A nanobody against a DUF2922 protein, mutation by mutation

The target, a DUF2922 domain-containing protein from Anaerosphaera (possibly just one domain of it): MENAKSLELELSDVNEKVLKLSMFDPKDDIAREDIVNFEQAIVSSNVFLGPTGNIKEVSKAYIKEINIKEIL

The starting nanobody: EVQLVESGGGLVQPGGSLRLSCAASGRTSNIYAVGWFRQAPGKGRELVASINWRDGSTYYPDSVEGRFTISRDNAKRMVYLQMNSLRAEDTAVYYCAAIKLETTPTGYIYWGQGTQVTVSS

Predicted structure:
Amino acid sequence: MENAKSLELELSDVNEKVLKLSMFDPKDDIAREDIVNFEQAIVSSNVFLGPTGNIKEVSKAYIKEINIKEIL
Amino acid sequence: EVQLVESGGGLVQPGGSLRLSCAASGRTSNIYAVGWFRQAPGKGRELVASINWRDGSTYYPDSVEGRFTISRDNAKRMVYLQMNSLRAEDTAVYYCAAIKLETTPTGYIYWGQGTQVTVSS
Repeated sequence: MENAKSLELELSDVNEKVLKLSMFDPKDDIAREDIVNFEQAIVSSNVFLGPTGNIKEVSKAYIKEINIKEIL
Repeated sequence: EVQLVESGGGLVQPGGSLRLSCAASGRTSNIYAVGWFRQAPGKGRELVASINWRDGSTYYPDSVEGRFTISRDNAKRMVYLQMNSLRAEDTAVYYCAAIKLETTPTGYIYWGQGTQVTVSS
């Protein structure tokens, strides 16, 4: 059995364009506070730009989990 | 495919200094930004320094401004965090993180394993 788990972040810039970031093998106990802390860090920093401008928010965050069950 | 390895942590007295290193290896050509985060027990990860790979601009939150400095050495593929005037509240595991862009608008975040910094008399 082969499993893949990632944290998917959609970062919206000031023109509503999305930069999508993936983080493999995230912690099992990721909470909303972790996302809010990351968002605050990214938004307050001028070093992270989206596709057309500064990042304004994390518009979506979710865990993507793929489970593969081998039958043969 | 980007591996980050932190080093330089340890025990230091209040008022002391430490320099953390982050060695990057693997496919590093499209790194967009690097940051140092710290995590104290029971708390979330807090950004304490970041650097934009293209224009070299830096950012520090108020809690460390004037005390911490991020820098890079392109020849050695190293990122450093110079920490001065350390306080007990700086005690944490420090992580190096890199954002790599593959195909805009997509990319990846890579984290190192962390290095412990303990500030205690």

The site on the target has three parts: a strand from Val18 to Phe24, a helical stretch carrying Phe38, Ala41, Ser44 and Ser45, and a loop with Val47, Phe48, Leu49 and Pro51. The nanobody's CDR3 runs along the strand, pairing backbone to backbone with target Lys20 and Ser22. CDR2 meets the helix and loop, CDR1 reaches the loop, and framework residues Leu47 and Trp111 rest on target Ala41 and Met23. Nanobody numbering is sequential, not by an antibody scheme. All structures and outcomes here come from computation, not from experiment.

We begin in CDR3 with glycine 107 to alanine. The glycine's backbone hydrogen-bonds to target Lys20 and Ser22. Predicted affinity decreases, and the model no longer places the nanobody reliably. An added methyl may be awkward where two backbones come so close, at least among these neighbours. The starting design remains the current lead.

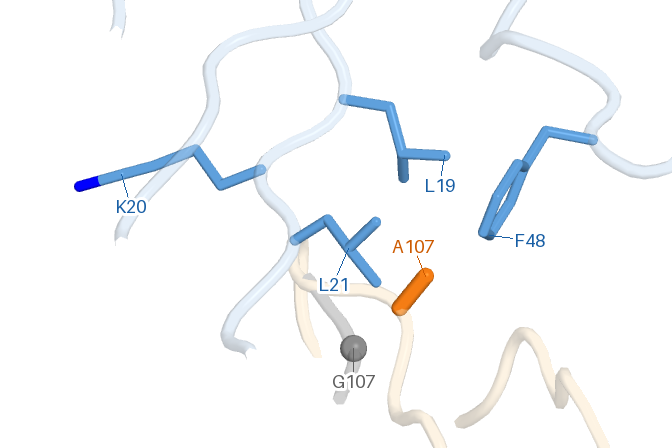
Glycine 107 to alanine near target Leu19, Lys20, Leu21 and Phe48, with the old side chain in gray, the new one in orange and target residues in blue. Here and below, any dashes link polar atoms that lie close in one sampled model; a bond that most other predictions lack is treated as absent in the text.

The next step is proline 105 to leucine, at another residue whose backbone bonds to target Lys20. Predicted binding is essentially unchanged, and the lead stays. The leucine keeps that bond and packs against target Pro51, and binder Leu101 picks up target Leu19, while binder Ser50 loses its hydrogen bond to target Ser45. These differences may simply cancel.

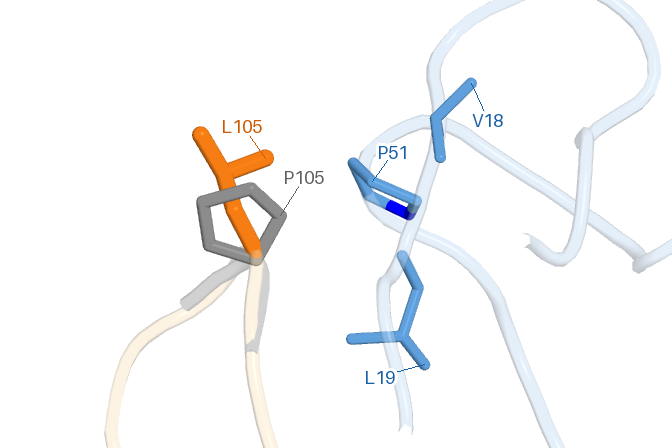
Proline 105 to leucine, with target Val18, Leu19 and Pro51.

Then come asparagine 52 to methionine, tyrosine 59 to isoleucine and isoleucine 99 to valine. On the target, the asparagine lies against Val47 and bonds to its backbone, the tyrosine bonds to Ser44 and covers both it and Ser45, and the isoleucine packs on Leu21 and Phe48. The variant is inferior by the score, with no dependable binding mode. Removing two polar groups and trimming a hydrophobic contact could each contribute.

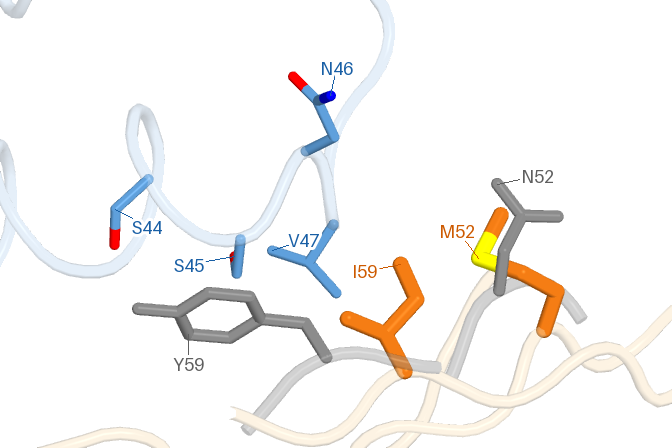
Tyrosine 59 to isoleucine and asparagine 52 to methionine, with target Ser44 through Val47.

Threonine 58 to isoleucine alters a CDR2 residue that only grazes target Val47. The modelled interface holds about level, so the mutation is not kept. The isoleucine finds no lasting contact, as one might expect at the rim of a site. The bond from binder Ser50 to target Ser45 again disappears, which suggests it is marginal.

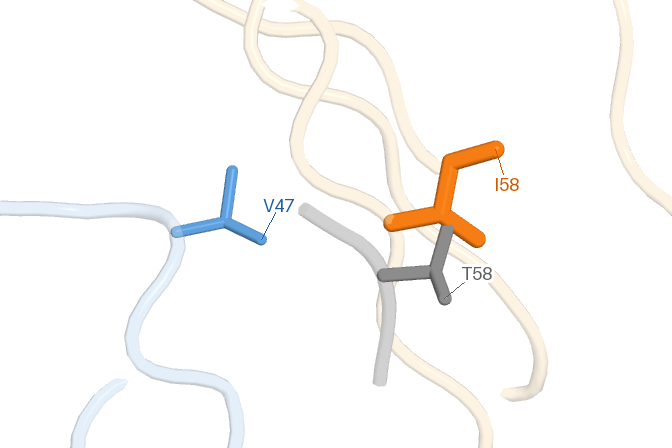
Threonine 58 to isoleucine beside target Val47.

The following step combines tyrosine 32 to arginine, isoleucine 51 to leucine, glycine 107 to leucine and tyrosine 108 to arginine. Binder Tyr32 bonds to the backbone of target Leu49, and binder Ile51 brushes target Val47. Along the target strand, Gly107 makes its backbone pairing and Tyr108 lies on Ser22 and Phe24. The result is a predicted loss, and the complex becomes uncertain. Leucine may be too bulky at 107, though the other mutations could share the blame.

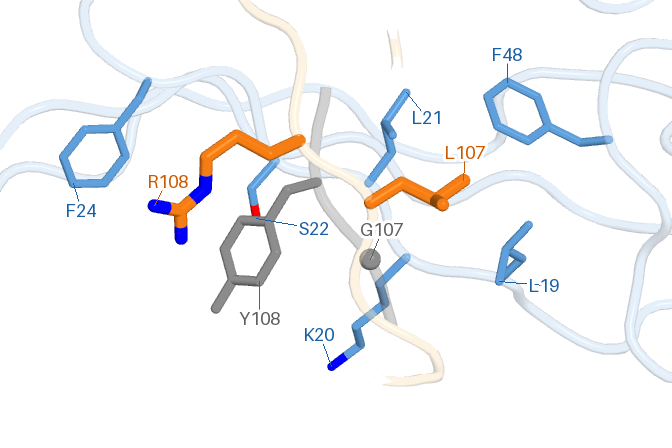
Glycine 107 to leucine and tyrosine 108 to arginine, with target Leu19 through Ser22, Phe24 and Phe48.

Serine 50 to histidine comes with proline 105 to glutamine and glycine 107 to tyrosine. The serine bonds to target Ser45 and sits against target Phe48, while the other two pair with the strand. Predicted binding is weaker, and no convincing pose emerges. Two rings now replace very small residues close to the target, so crowding is a reasonable guess.

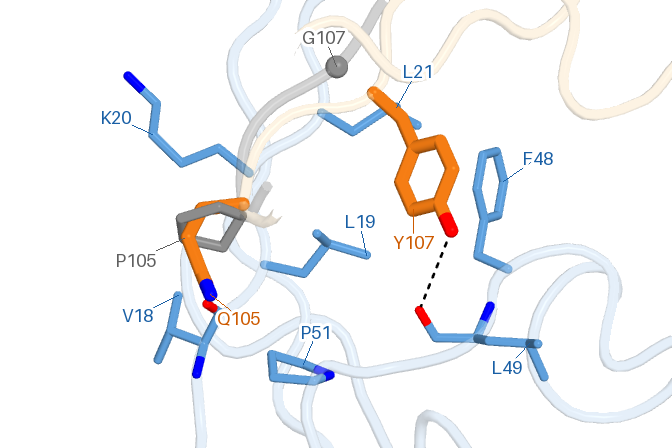
Glycine 107 to tyrosine and proline 105 to glutamine, with target Val18 through Leu21, Phe48, Leu49 and Pro51.

Next are tyrosine 32 to phenylalanine, tyrosine 59 to phenylalanine, glycine 107 to leucine and tyrosine 108 to serine. The first two tyrosines hydrogen-bond to target Leu49 and Ser44 respectively, the glycine pairs with the strand, and Tyr108 covers target Ser22 and Phe24. The modelled interface deteriorates, leaving the pose unresolved. With leucine again at 107 and a ring gone from 108, we cannot pin this on the two missing hydroxyls.

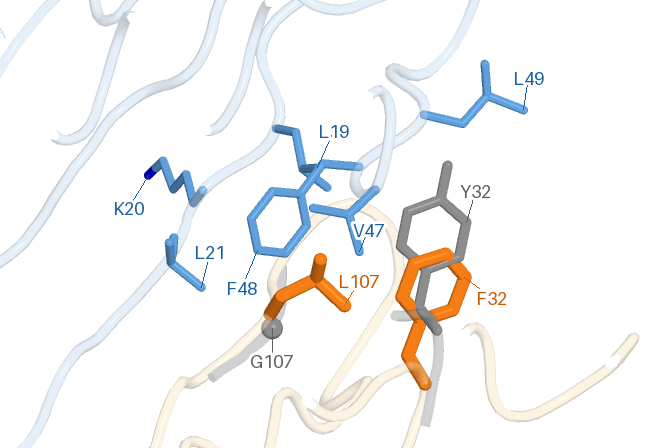
Glycine 107 to leucine and tyrosine 32 to phenylalanine, with target Leu19 through Leu21 and Val47 through Leu49.

Within CDR2, we have asparagine 52 to aspartate, threonine 58 to isoleucine and tyrosine 59 to leucine. The asparagine bonds to the backbone of target Val47, the threonine just reaches that residue, and the tyrosine lies over target Ser44 and Ser45. Predicted affinity decreases, without a trustworthy model of the complex. Ile58 was neutral alone, so suspicion falls on the others: aspartate lacks the amide's hydrogen-bond donor, and leucine has neither ring nor hydroxyl.

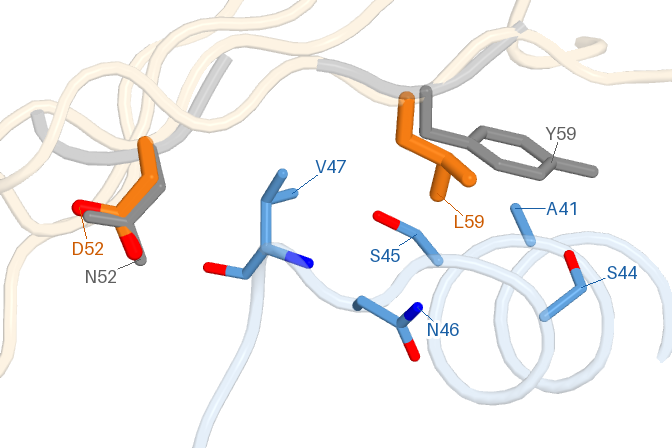
Tyrosine 59 to leucine and asparagine 52 to aspartate, overlaid on the lead's pose, with target Ala41 and Ser44 through Val47.

Another step joins tyrosine 59 to glutamate, proline 105 to leucine, threonine 106 to alanine and tyrosine 108 to asparagine. The tyrosines cover the target's helical serines and its Ser22 and Phe24, the proline bonds to target Lys20, and the threonine skims target Leu19 and Lys20. This design is inferior by the score and has no well-defined placement. Leu105 was harmless alone, so a likelier cause is the exchange of two packing rings for polar side chains.

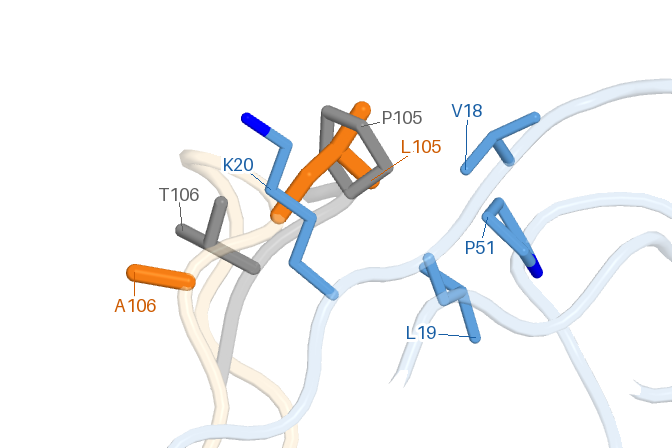
Proline 105 to leucine and threonine 106 to alanine, with target Val18, Leu19, Lys20 and Pro51.

Threonine 106 to aspartate takes that light touch on target Leu19 and Lys20 by itself. Predicted affinity scarcely moves, and the lead is unchanged. The aspartate packs on both residues and bonds to the Lys20 backbone through its own backbone and its side chain. However, binder Pro105 loses its bond to that lysine and binder Ser50 its bond to target Ser45, so this looks like an even trade.

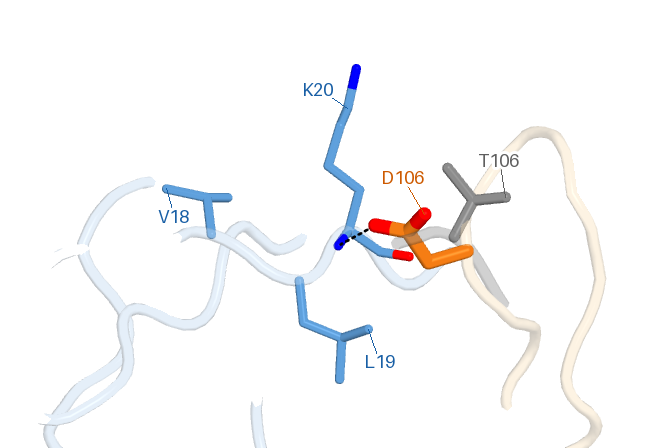
Threonine 106 to aspartate, with target Val18, Leu19 and Lys20.

Now serine 50 to arginine accompanies arginine 54 to lysine, proline 105 to glutamine and glycine 107 to glutamate. The serine contacts target Ser45 and Phe48, binder Arg54 has no regular partner, and the proline and glycine pair with the strand. Predicted binding is weaker, and the model fails to settle on an arrangement. Long charged side chains at 50 and 107 would plausibly be hard to fit and costly to bury.

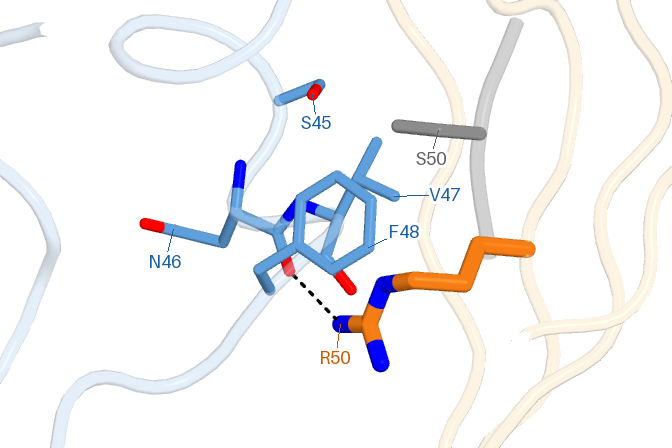
Serine 50 to arginine, with target Ser45 through Phe48.

Tyrosine 32 to asparagine, serine 50 to threonine, tyrosine 59 to leucine and tyrosine 108 to serine follow. In that order, the old residues touch target Leu49, Ser45 and Phe48, the helical serines, and Ser22 and Phe24. There is a predicted loss, with the binding mode in doubt. Three aromatic rings go at once, which may leave too little packing surface, and threonine at 50 cannot be judged separately.

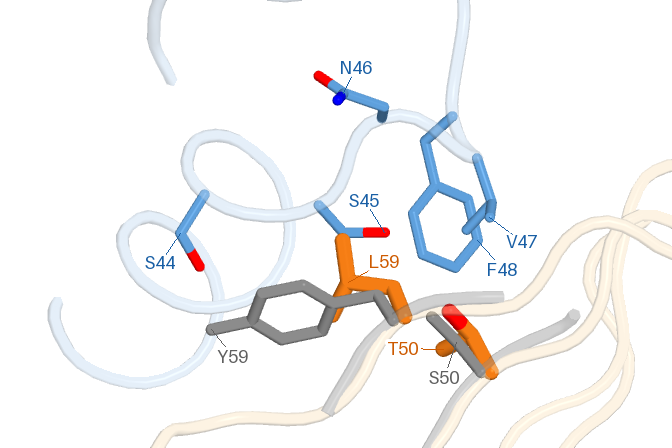
Tyrosine 59 to leucine and serine 50 to threonine, superposed on the lead's pose, with target Ser44 through Phe48.

The next set is serine 50 to arginine, isoleucine 99 to phenylalanine and threonine 106 to valine. Binder Ser50 and Ile99 both lean on target Phe48, with the serine also bonding to target Ser45 and the isoleucine reaching target Leu21. The threonine sits lightly on the strand. The modelled interface deteriorates, and no reliable pose is found. Enlarging two neighbours of the same target ring may overfill the space around it.

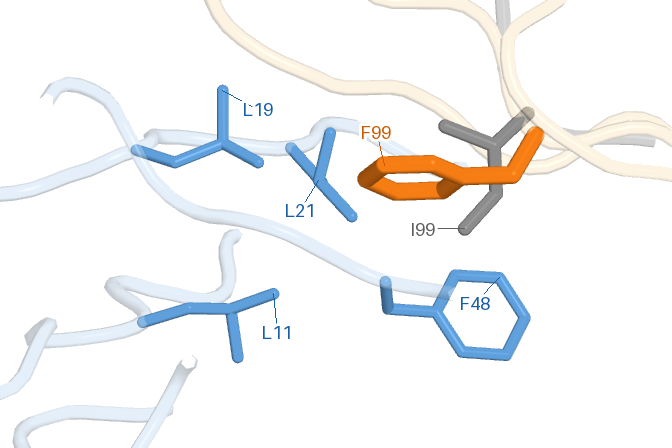
Isoleucine 99 to phenylalanine, placed in the lead's pose, with target Leu11, Leu19, Leu21 and Phe48.

A run of CDR3 is then rewritten: proline 105 to leucine, threonine 106 to aspartate, glycine 107 to alanine and tyrosine 108 to isoleucine. The old residues follow the target strand from Leu19 to Phe24, with 105 and 107 providing backbone bonds. The variant is superior by the score and becomes the current lead, with all four mutations carried forward.

Leu105 keeps the bond to target Lys20 and adds packing on target Pro51, while Asp106 makes only faint contact. Ala107 retains both backbone bonds, Ile108 rests on target Phe24, and binder Ile99 loses target Leu21. Alone, Leu105 and Asp106 were neutral and Ala107 was a predicted loss. Perhaps the new neighbours make room for the methyl, and isoleucine does favor a strand conformation, but no single mutation can take the credit.

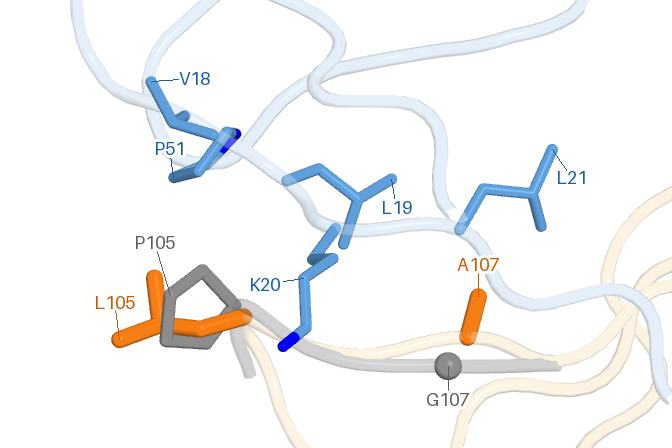
Proline 105 to leucine and glycine 107 to alanine, with target Val18 through Leu21 and Pro51.

On this lead comes serine 50 to aspartate, where the serine now only brushes target Ser45 and Val47. Predicted affinity increases by a large margin, and the variant takes over as the current lead. The aspartate hydrogen-bonds to target Ser45 and packs on target Val47, while binder Asn52 gives up its packing on that valine. A carboxylate reaches a little farther than serine and is a strong acceptor, so it probably secures a bond that kept slipping. Since the mutation is made alone, the predicted gain belongs to it.

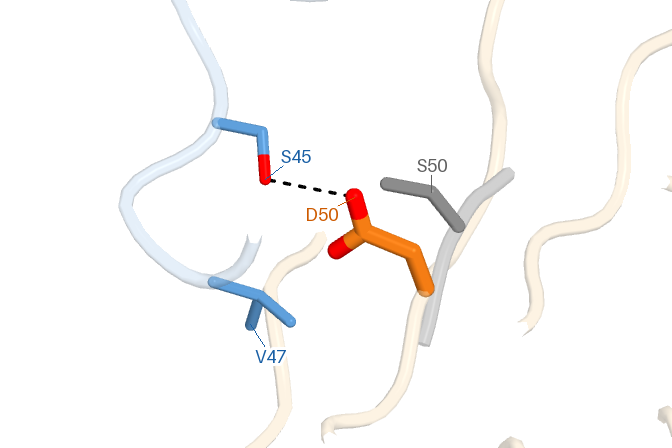
Serine 50 to aspartate, with target Ser45 and Val47.

Then we have tyrosine 32 to glutamine, tryptophan 53 to leucine and threonine 104 to aspartate. In the current lead the tyrosine bonds to the backbone of target Val47 and Leu49 and packs on target Phe48. The tryptophan has no persistent contact, and the threonine grazes target Leu19. Predicted binding is stronger, and all three mutations are kept. Neither Gln32 nor Leu53 holds on to the target, Asp104 only skims target Leu19 and Pro51, and binder Asn52 gains a bond to the backbone of target Val47. The contacts do not really explain the improvement, though they show that Tyr32 is dispensable in this setting.

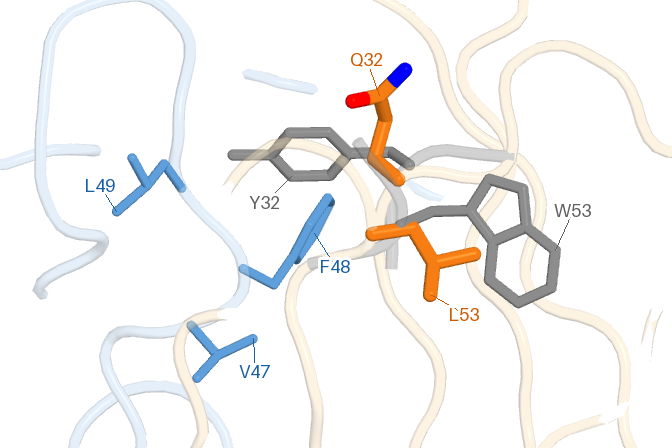
Tyrosine 32 to glutamine and tryptophan 53 to leucine, with target Val47, Phe48 and Leu49.

That design is the best overall, with a confidently modelled interface and a large predicted gain over the start: EVQLVESGGGLVQPGGSLRLSCAASGRTSNIQAVGWFRQAPGKGRELVADINLRDGSTYYPDSVEGRFTISRDNAKRMVYLQMNSLRAEDTAVYYCAAIKLETDLDAIIYWGQGTQVTVSS

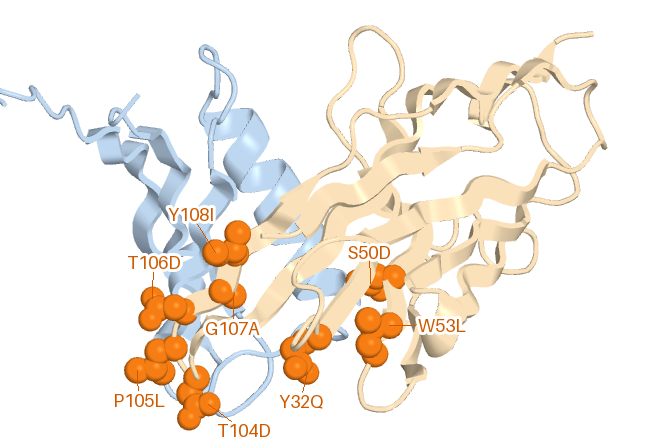
The whole final complex, with the target in pale blue, the nanobody in pale orange and the side chains that differ from the start as orange spheres.

What the predictions favor against this target is a CDR3 that pairs with the strand at target Lys20 and Ser22, through the backbone of binder positions 105, 107 and 109, with hydrophobic side chains around it. In the best design Leu105 meets target Pro51, Ile108 meets target Phe24, and Ile109 meets target Leu21, Met23 and Phe38. Binder Ile99 covers target Phe48, and framework Leu47 and Trp111 keep their places on target Ala41 and Met23. Position 107 appears to need a small residue, either glycine or, with suitable neighbours, alanine.

In CDR2, the clearest preference is for aspartate at 50, accepting a hydrogen bond from target Ser45. Beside it, Asn52 bonds to the backbone of target Val47, and Tyr59 lies across target Ser44 and Ser45. The predictions argue against bulky residues at 50 or 107, polar ones at 108, and replacing Asn52, Tyr59 or Ile99. Those warnings all come from combined mutations, so they are less certain than the case for Asp50.